# An antibody Fv against a Rhabditida glutaredoxin

Target glutaredoxin: MFMKGTQQEPMCGFSRNVKLILDFHNVKFKDYNVLEDAELREGIKVYSEWPTIPQVYVKSEFVGGCDILVEMHKEGEISDFFDSKGIPNKYGKKD

Starting antibody Fv: VH: QVQLQESGPGLVKPSQTLSLTCTVSAYSITGPGSLNWIRQHPGKGLEWIGYILNTGRTLYNPSLKSRVTISRDTSKNQFSLKLSSVTAADTAVYYCARLSGRPNYDSWGQGTTLTVSS VL: DIQMTQSPSSLSASVGDRVTITCRASQNIDDNLAWYQQKPGKVPKPLIYSASSLQSGVPSRFSGSGSGTDFTLTISSLQPEDVATYFCHQPIANPYTFGAGTKLELK

In silico complex, binder last:
């Protein structure tokens, strides 16, 4: 997850919301703090052509930013999505 | 240069389903970025309808979600809008637009006018 | 929904005037604000992205400032070709929303 701040100390509400969703599902993730590197912040937007932070990737595939993850959470899609990617999560059908 | 062009019927009757198509040139719709539908009512501001990503995932404005479907045809490099149960309130100019890594719509179609009239 | 409130709704100014248009978001959107210019019968044209970054090809008399909830578009010296309607927009939270616009006219 590319975010503002870290998962221990999110520095914006959008990054914090995505972190909270992932933590609720006990999904382990690696965070990259774009506030520490301006070239990273702008470079990831150009690389992905996604205009905003945060950005979530699963197995190198872009999943979405805050808007997508919030919508997936509202629709109850998070567990099934991570199950389909083989990512351990708290409410997955196995375990 | 990425080019977008809307096509559609121009006039539909109330309760019908609007179907619009955006043809994309010089860019693969399986490439990154979001492909958006935006409309502008007569004499009013802009309303975002929704987008489709290169993965096929969609996001819709909650106010329209029950009536909207955005889909794509990768073989024709097109994406489409369906809006069901139209009323006079759906009369607007409809644009397709690409939102890129710079958070702006860097490519717009010319717009197509939809009039809902009996 | 994040409401984008623009003021003023319309504005008359003379060539050479400094023009300021404001946009307020109902929630913190950080720097996730864009400005668009639309002339009658034309498609919207991007001016500013990320609150203060100037789109390529846009005259340097245009500038943007602000973060969080309060944002400003400034034209340092109004030119006749700047007569248009200006919209702010947030592309961060569903639904993506636009301000109602500010119609700028010459005196």
């Amino acid at each position: 997850m590319f975010m503002k701040g870290t998962q221990q100390e999110p520095m914006c509400g959008f990054s914090r919301n995505v972190k909270l969703i992932l933590d609720f599902h006990n999904v382990k993730f690696k965070d990259y703090n774009v506030l520490e590197d301006a070239e990273l912040r702008e470079g990831i937007k150009v690389y992905s052509e996604w205009p905003t932070i945060p950005q979530v990737y699963v197995k190198s595939e872009f999943v979405g930013g805050c808007d997508i993850l919030v919508e997936m959470h509202k629709e109850g899609e998070i567990s099934d999505f991570f199950d389909s990617k083989g990512i351990p999560n708290k409410y997955g059908k196995k375990d | 240069q990425v080019q977008l062009q809307e096509s559609g019927p121009g006039l539909v009757k109330p309760s019908q389903t609007l179907s619009l198509t955006c043809t994309v040139s010089a860019y693969s719709i399986t490439g990154p970025g979001s492909l958006n539908w935006i409309r502008q009512h007569p004499g009013k501001g802009l309303e975002w309808i929704g987008y489709i990503l290169n993965t096929g995932r969609t996001l819709y404005n909650p106010s329209l979600k029950s009536r909207v479907t955005i889909s794509r045809d990768t073989s024709k490099n097109q994406f489409s809008l369906k809006l069901s149960s139209v009323t006079a309130a759906d009369t607007a100019v409809y644009y397709c637009a690409r939102l890129s890594g710079r958070p702006n719509y860097d490519s717009w179609g010319q717009g197509t006018t939809l009039t809902v009239s009996s | 929904d994040i409401q984008m409130t623009q003021s003023p709704s319309s504005l008359s100014a003379s060539v050479g005037d400094r023009v300021t248009i404001t946009c307020r978001a109902s929630q913190n959107i950080d720097d996730n604000l864009a400005w668009y210019q639309q002339k009658p019968g034309k498609v919207p044209k991007p001016l500013i992205y990320s609150a203060s970054s100037l789109q390529s090809g846009v005259p340097s008399r245009f500038s943007g400032s602000g973060s969080g909830t309060d944002f400003t578009l400034t034209i340092s010296s109004l030119q006749p070709e700047d007569v248009a309607t200006y919209f702010c927009h947030q592309p961060i939270a569903n639904p993506y929303t636009f301000g109602a616009g500010t119609k700028l006219e010459l005196k």

The site on the target combined a loop running from Glu49 to Ile53, nonpolar helix residues such as Phe14, Ile68 and Met72, and charged groups including Lys4, Arg41, Glu42, Asp67 and Glu71. Binder residues are marked heavy or light here, and unmarked ones belong to the target. Numbering is sequential along each chain.

All structures and outcomes were computed, and none was measured. Each mutant was built on and compared with the parent sequence, meaning the best design up to that point.

## The rim of the interface

For light aspartate 30 to lysine, the prediction was weaker binding. Light Asp30 had formed a salt bridge with Lys4. The mutant could not be placed reliably on the target, but two positive charges facing each other would plausibly repel.

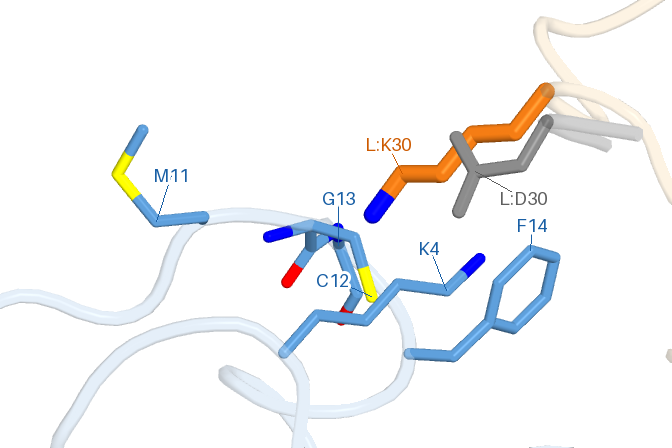
Light aspartate 30 to lysine, overlaid on the parent's pose near Lys4 and Phe14, with the old side chain gray, the new one orange and target residues blue. Here and below, any dashes link polar atoms that lie close in one sampled model; a bond that most other predictions lack is treated as absent in the text.

With heavy serine 100 to phenylalanine introduced, predicted affinity held steady. The serine had only grazed Glu49, and the ring found no lasting partner. Light Asp30 picked up contact with Phe14, to no evident benefit, and the parent sequence stayed.

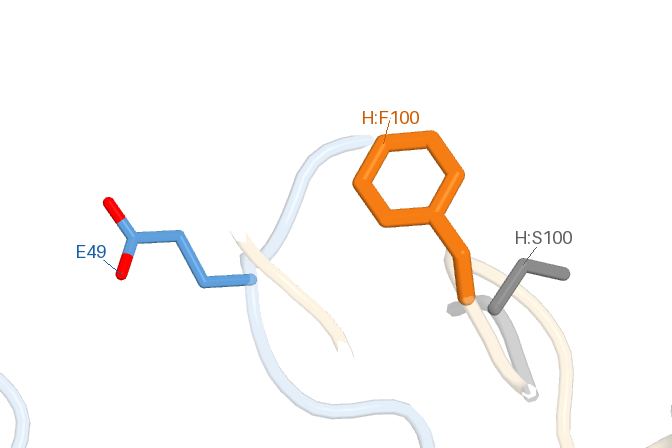
Heavy serine 100 to phenylalanine, beside Glu49.

The mutant carrying heavy threonine 55 to serine kept its modelled affinity. A faint contact with Glu61 and Phe62 disappeared, so the threonine's methyl group seemed dispensable. The bridge from light Asp30 to Lys4 also vanished, suggesting that losing this pair cost less than reversing its charge. The edit was not kept.

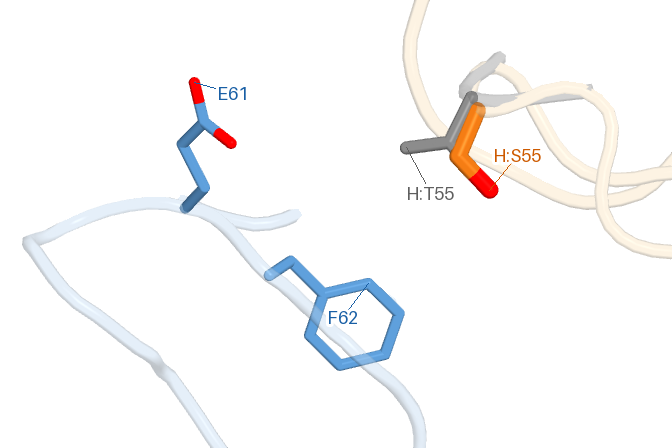
Heavy threonine 55 to serine, near Glu61 and Phe62.

## Heavy CDR2 and the light-chain contacts

The mutant combining heavy tyrosine 51 to aspartate with light aspartate 31 to glutamate was predicted to perform worse than the parent sequence. Heavy Tyr51 had rested against Trp50 and Ile68 and hydrogen-bonded to Asp67, while light Asp31 had bridged Lys4 and Arg41. No dependable model emerged. Swapping a ring for an acid beside Asp67 looked the harsher change, though neither edit was tested alone.

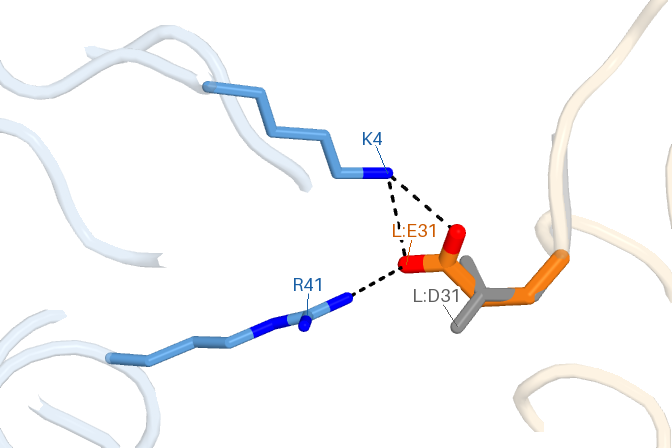
Light aspartate 31 to glutamate, with Lys4 and Arg41.

With heavy arginine 57 to isoleucine, heavy leucine 59 to histidine and light asparagine 94 to lysine in place, predicted binding fell. Heavy Arg57 had lain along Ile68 and Met72 and paired with Glu77, a double role that isoleucine cannot fill. Heavy Leu59 had pressed against Asp67 and Glu71, which light Asn94 only brushed. The new arrangement was uncertain, and the loss could not be pinned on one edit.

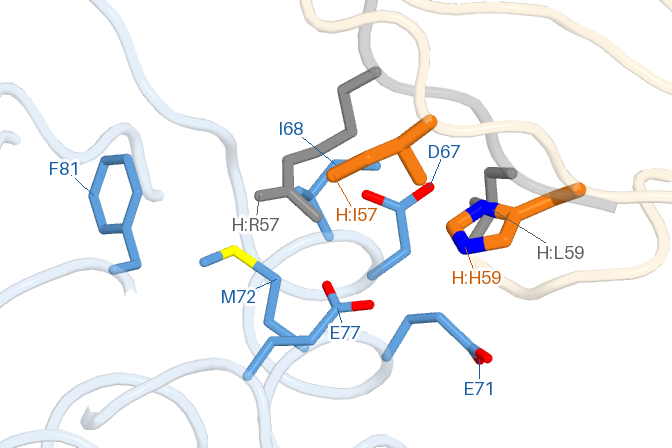
Heavy arginine 57 to isoleucine and leucine 59 to histidine, among Asp67, Ile68, Glu71, Met72 and Glu77.

Given heavy tyrosine 27 to isoleucine, heavy glycine 33 to tyrosine and light aspartate 31 to tryptophan, affinity was expected to decrease. Heavy Tyr27 had made no regular contact, and heavy Gly33 had just reached Glu49. No reliable complex was obtained, but tryptophan could not have kept the salt bridges to Lys4 and Arg41, and the added rings may have crowded the interface.

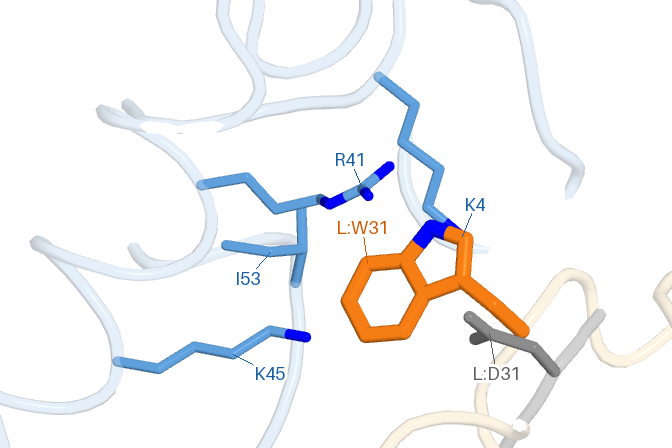
Light aspartate 31 to tryptophan, near Lys4, Arg41, Lys45 and Ile53.

For heavy glycine 31 to arginine, heavy arginine 57 to isoleucine and light isoleucine 92 to valine, the computed call was that binding went down. Heavy Gly31 had held no contact. The other edits removed the charge that paired with Glu77 and shortened a side chain seated on Phe14 and Thr52. Either could have mattered, and the mutant's position remained unresolved.

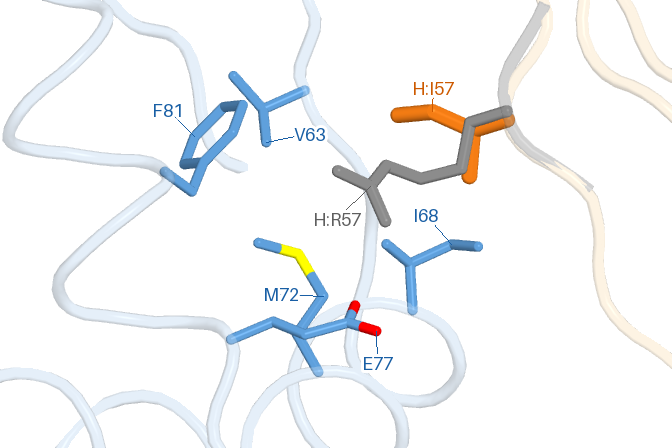
Heavy arginine 57 to isoleucine, near Ile68, Met72, Glu77 and Phe81.

When heavy leucine 59 to phenylalanine, heavy serine 100 to aspartate and light isoleucine 92 to phenylalanine were introduced, modelled affinity fell. Two aliphatic side chains that already fitted against the target became larger rings, and an acid arrived near Glu49. Crowding or repulsion was plausible, but there was no trustworthy structure to decide between them. The starting design remained the parent sequence.

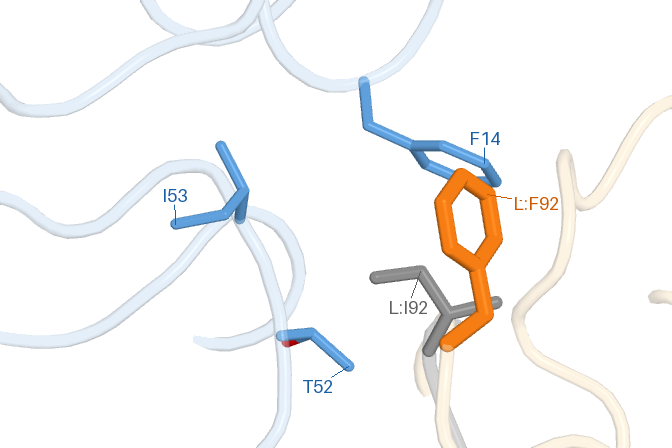
Light isoleucine 92 to phenylalanine, overlaid on the parent's pose beside Phe14, Thr52 and Ile53.

## Around Glu49, Trp50 and Asp67

The mutant with heavy arginine 102 to serine gained greatly in predicted affinity and became the parent sequence. The arginine had only skimmed Pro51, and the serine made no consistent contact itself. Next door, however, the backbone of heavy Gly101 gained a hydrogen bond to Glu49. Removing a long, charged side chain with little to do may have let heavy CDR3 settle against the target.

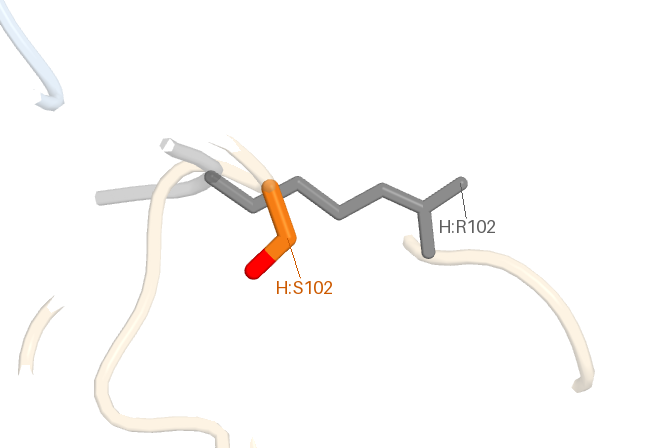
Heavy arginine 102 to serine, with no target residue close enough to be drawn.

The mutant with heavy proline 32 to phenylalanine was computed to perform on par with the parent sequence. The ring kept the proline's contact with Glu49 and added Ser48. These polar neighbours probably offered little reward for extra hydrophobic surface, and the proline was retained.

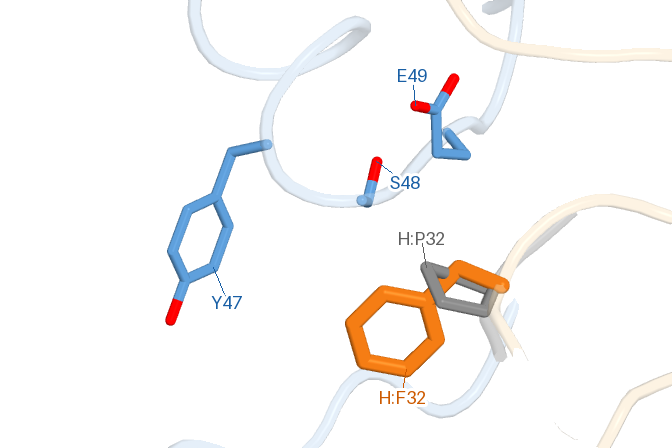
Heavy proline 32 to phenylalanine, beside Tyr47, Ser48 and Glu49.

With light tyrosine 96 to arginine in place, predicted binding fell sharply. The tyrosine had both leaned on Asp67 and hydrogen-bonded to it. Arginine made a salt bridge there instead, and heavy Leu59 gained contact with Ile68, so the contacts alone did not explain the loss. The ring's shape may have mattered more than charge pairing, or the arginine may have paid heavily to shed its water.

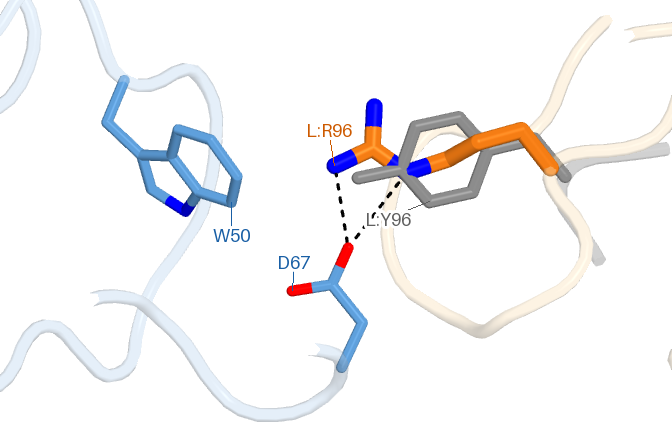
Light tyrosine 96 to arginine, with Trp50 and Asp67.

With heavy serine 34 to asparagine, light aspartate 31 to tryptophan and light tyrosine 96 to arginine together, affinity was expected to decrease steeply. Heavy Ser34 had not engaged the target, whereas the two light residues had held Lys4, Arg41 and Asp67. The model gave no firm placement. The arginine edit had been very costly alone, and its companions did not rescue it.

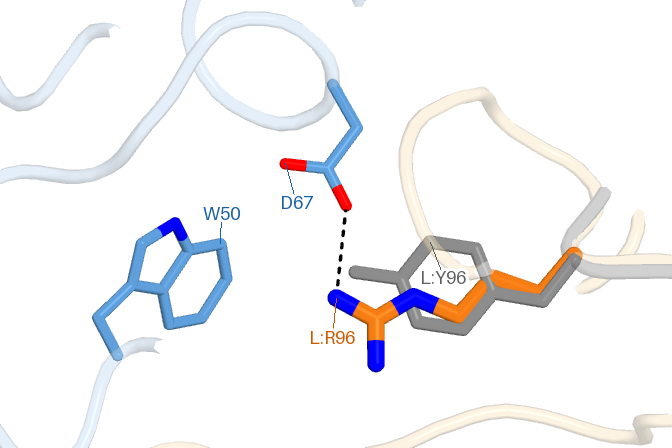
Light tyrosine 96 to arginine in the combined mutant, near Trp50 and Asp67.

For heavy glycine 101 to glutamate, light isoleucine 29 to tryptophan and light aspartate 31 to glycine, the prediction was far weaker binding. An acid now occupied the position whose backbone had bonded to Glu49, a bulky ring replaced a slight contact with Phe14, and the partner of Lys4 and Arg41 was gone. All were possible causes, and no credible structure separated them.

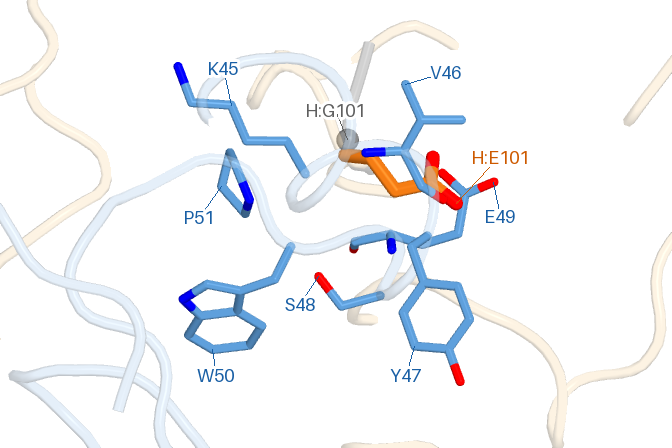
Heavy glycine 101 to glutamate, overlaid on the parent's pose along the stretch from Lys45 to Pro51.

## The Glu42 side of the site

Once light asparagine 32 to aspartate, light tyrosine 49 to histidine and light serine 53 to lysine were introduced, predicted affinity rose. Light Asp32 turned a marginal contact with Lys4 into a salt bridge, and light Lys53 reached Glu42 where the serine had held nothing. Light His49, like the tyrosine, only brushed Glu42. Better charge matching was the likely reason, though no edit was isolated. All three joined the parent sequence.

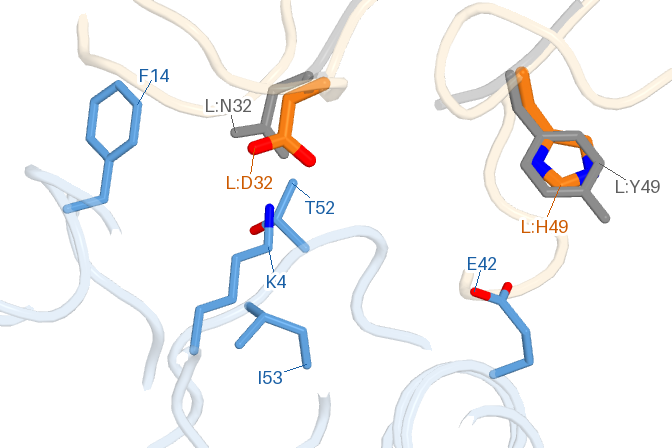
Light asparagine 32 to aspartate and tyrosine 49 to histidine, near Lys4, Phe14, Glu42 and Thr52.

The mutant with heavy asparagine 104 to glutamate and heavy aspartate 106 to tyrosine gained modelled affinity, and both edits were kept. Neither original residue had been in steady contact, nor was heavy Tyr106. Heavy Glu104 settled against Pro51 as heavy Pro103 left it, while heavy Ser102 gained a hydrogen bond to Glu42 and contact with Lys45. This suggested a rearranged loop, for which either edit could have been responsible.

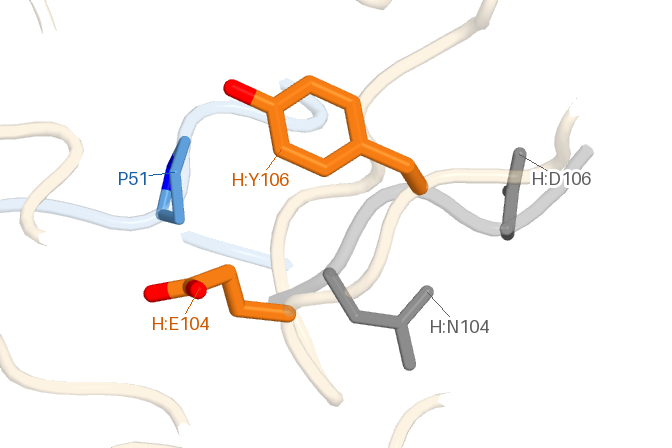
Heavy asparagine 104 to glutamate and aspartate 106 to tyrosine, with Pro51.

## The whole interface

That last mutant was the best overall, with a confidently modelled interface and far better predicted binding than the start. It carried heavy Ser102, Glu104 and Tyr106, and light Asp32, His49 and Lys53. Its model also showed heavy Arg98 paired with Glu49, although the bridge from light Asp32 was no longer among the main contacts.

Final antibody Fv: VH: QVQLQESGPGLVKPSQTLSLTCTVSAYSITGPGSLNWIRQHPGKGLEWIGYILNTGRTLYNPSLKSRVTISRDTSKNQFSLKLSSVTAADTAVYYCARLSGSPEYYSWGQGTTLTVSS VL: DIQMTQSPSSLSASVGDRVTITCRASQNIDDDLAWYQQKPGKVPKPLIHSASKLQSGVPSRFSGSGSGTDFTLTISSLQPEDVATYFCHQPIANPYTFGAGTKLELK

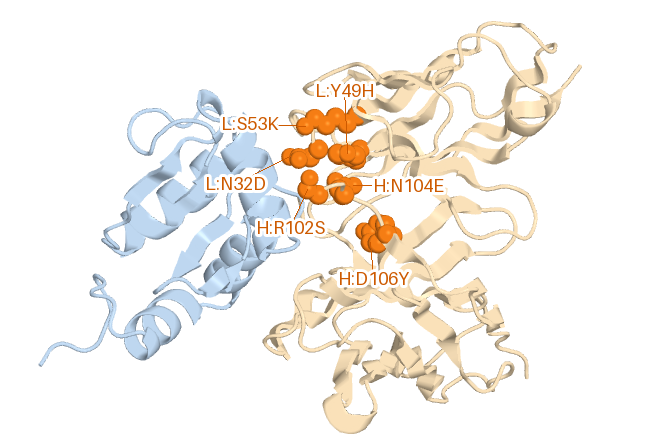
The final complex, with the target pale blue, the binder pale orange and the side chains that differ from the start as orange spheres.

The predictions favored keeping tyrosine at light 96 against Asp67. They also favored designs retaining heavy Tyr51 and Leu53 on Trp50 and Ile68, heavy Leu59 on Asp67 and Glu71, and light Ile92 on Phe14 and Thr52, though none of these was tested alone.

Around that core, the preferred designs matched charges: acids at light 30 to 32 toward Lys4 and Arg41, lysine at light 53 toward Glu42, heavy Arg57 toward Glu77, and heavy Lys65 toward Glu71 and Glu75. In heavy CDR3 they had small residues at 101 and 102, close to Glu49 and Glu42, with heavy Leu99 and Glu104 on Pro51.

The models argued against lysine at light 30 and arginine at light 96 or heavy 102, and every combination that replaced light Asp31 or heavy Arg57 fared worse. Extra aromatic bulk at heavy 32 or 100 brought no predicted benefit.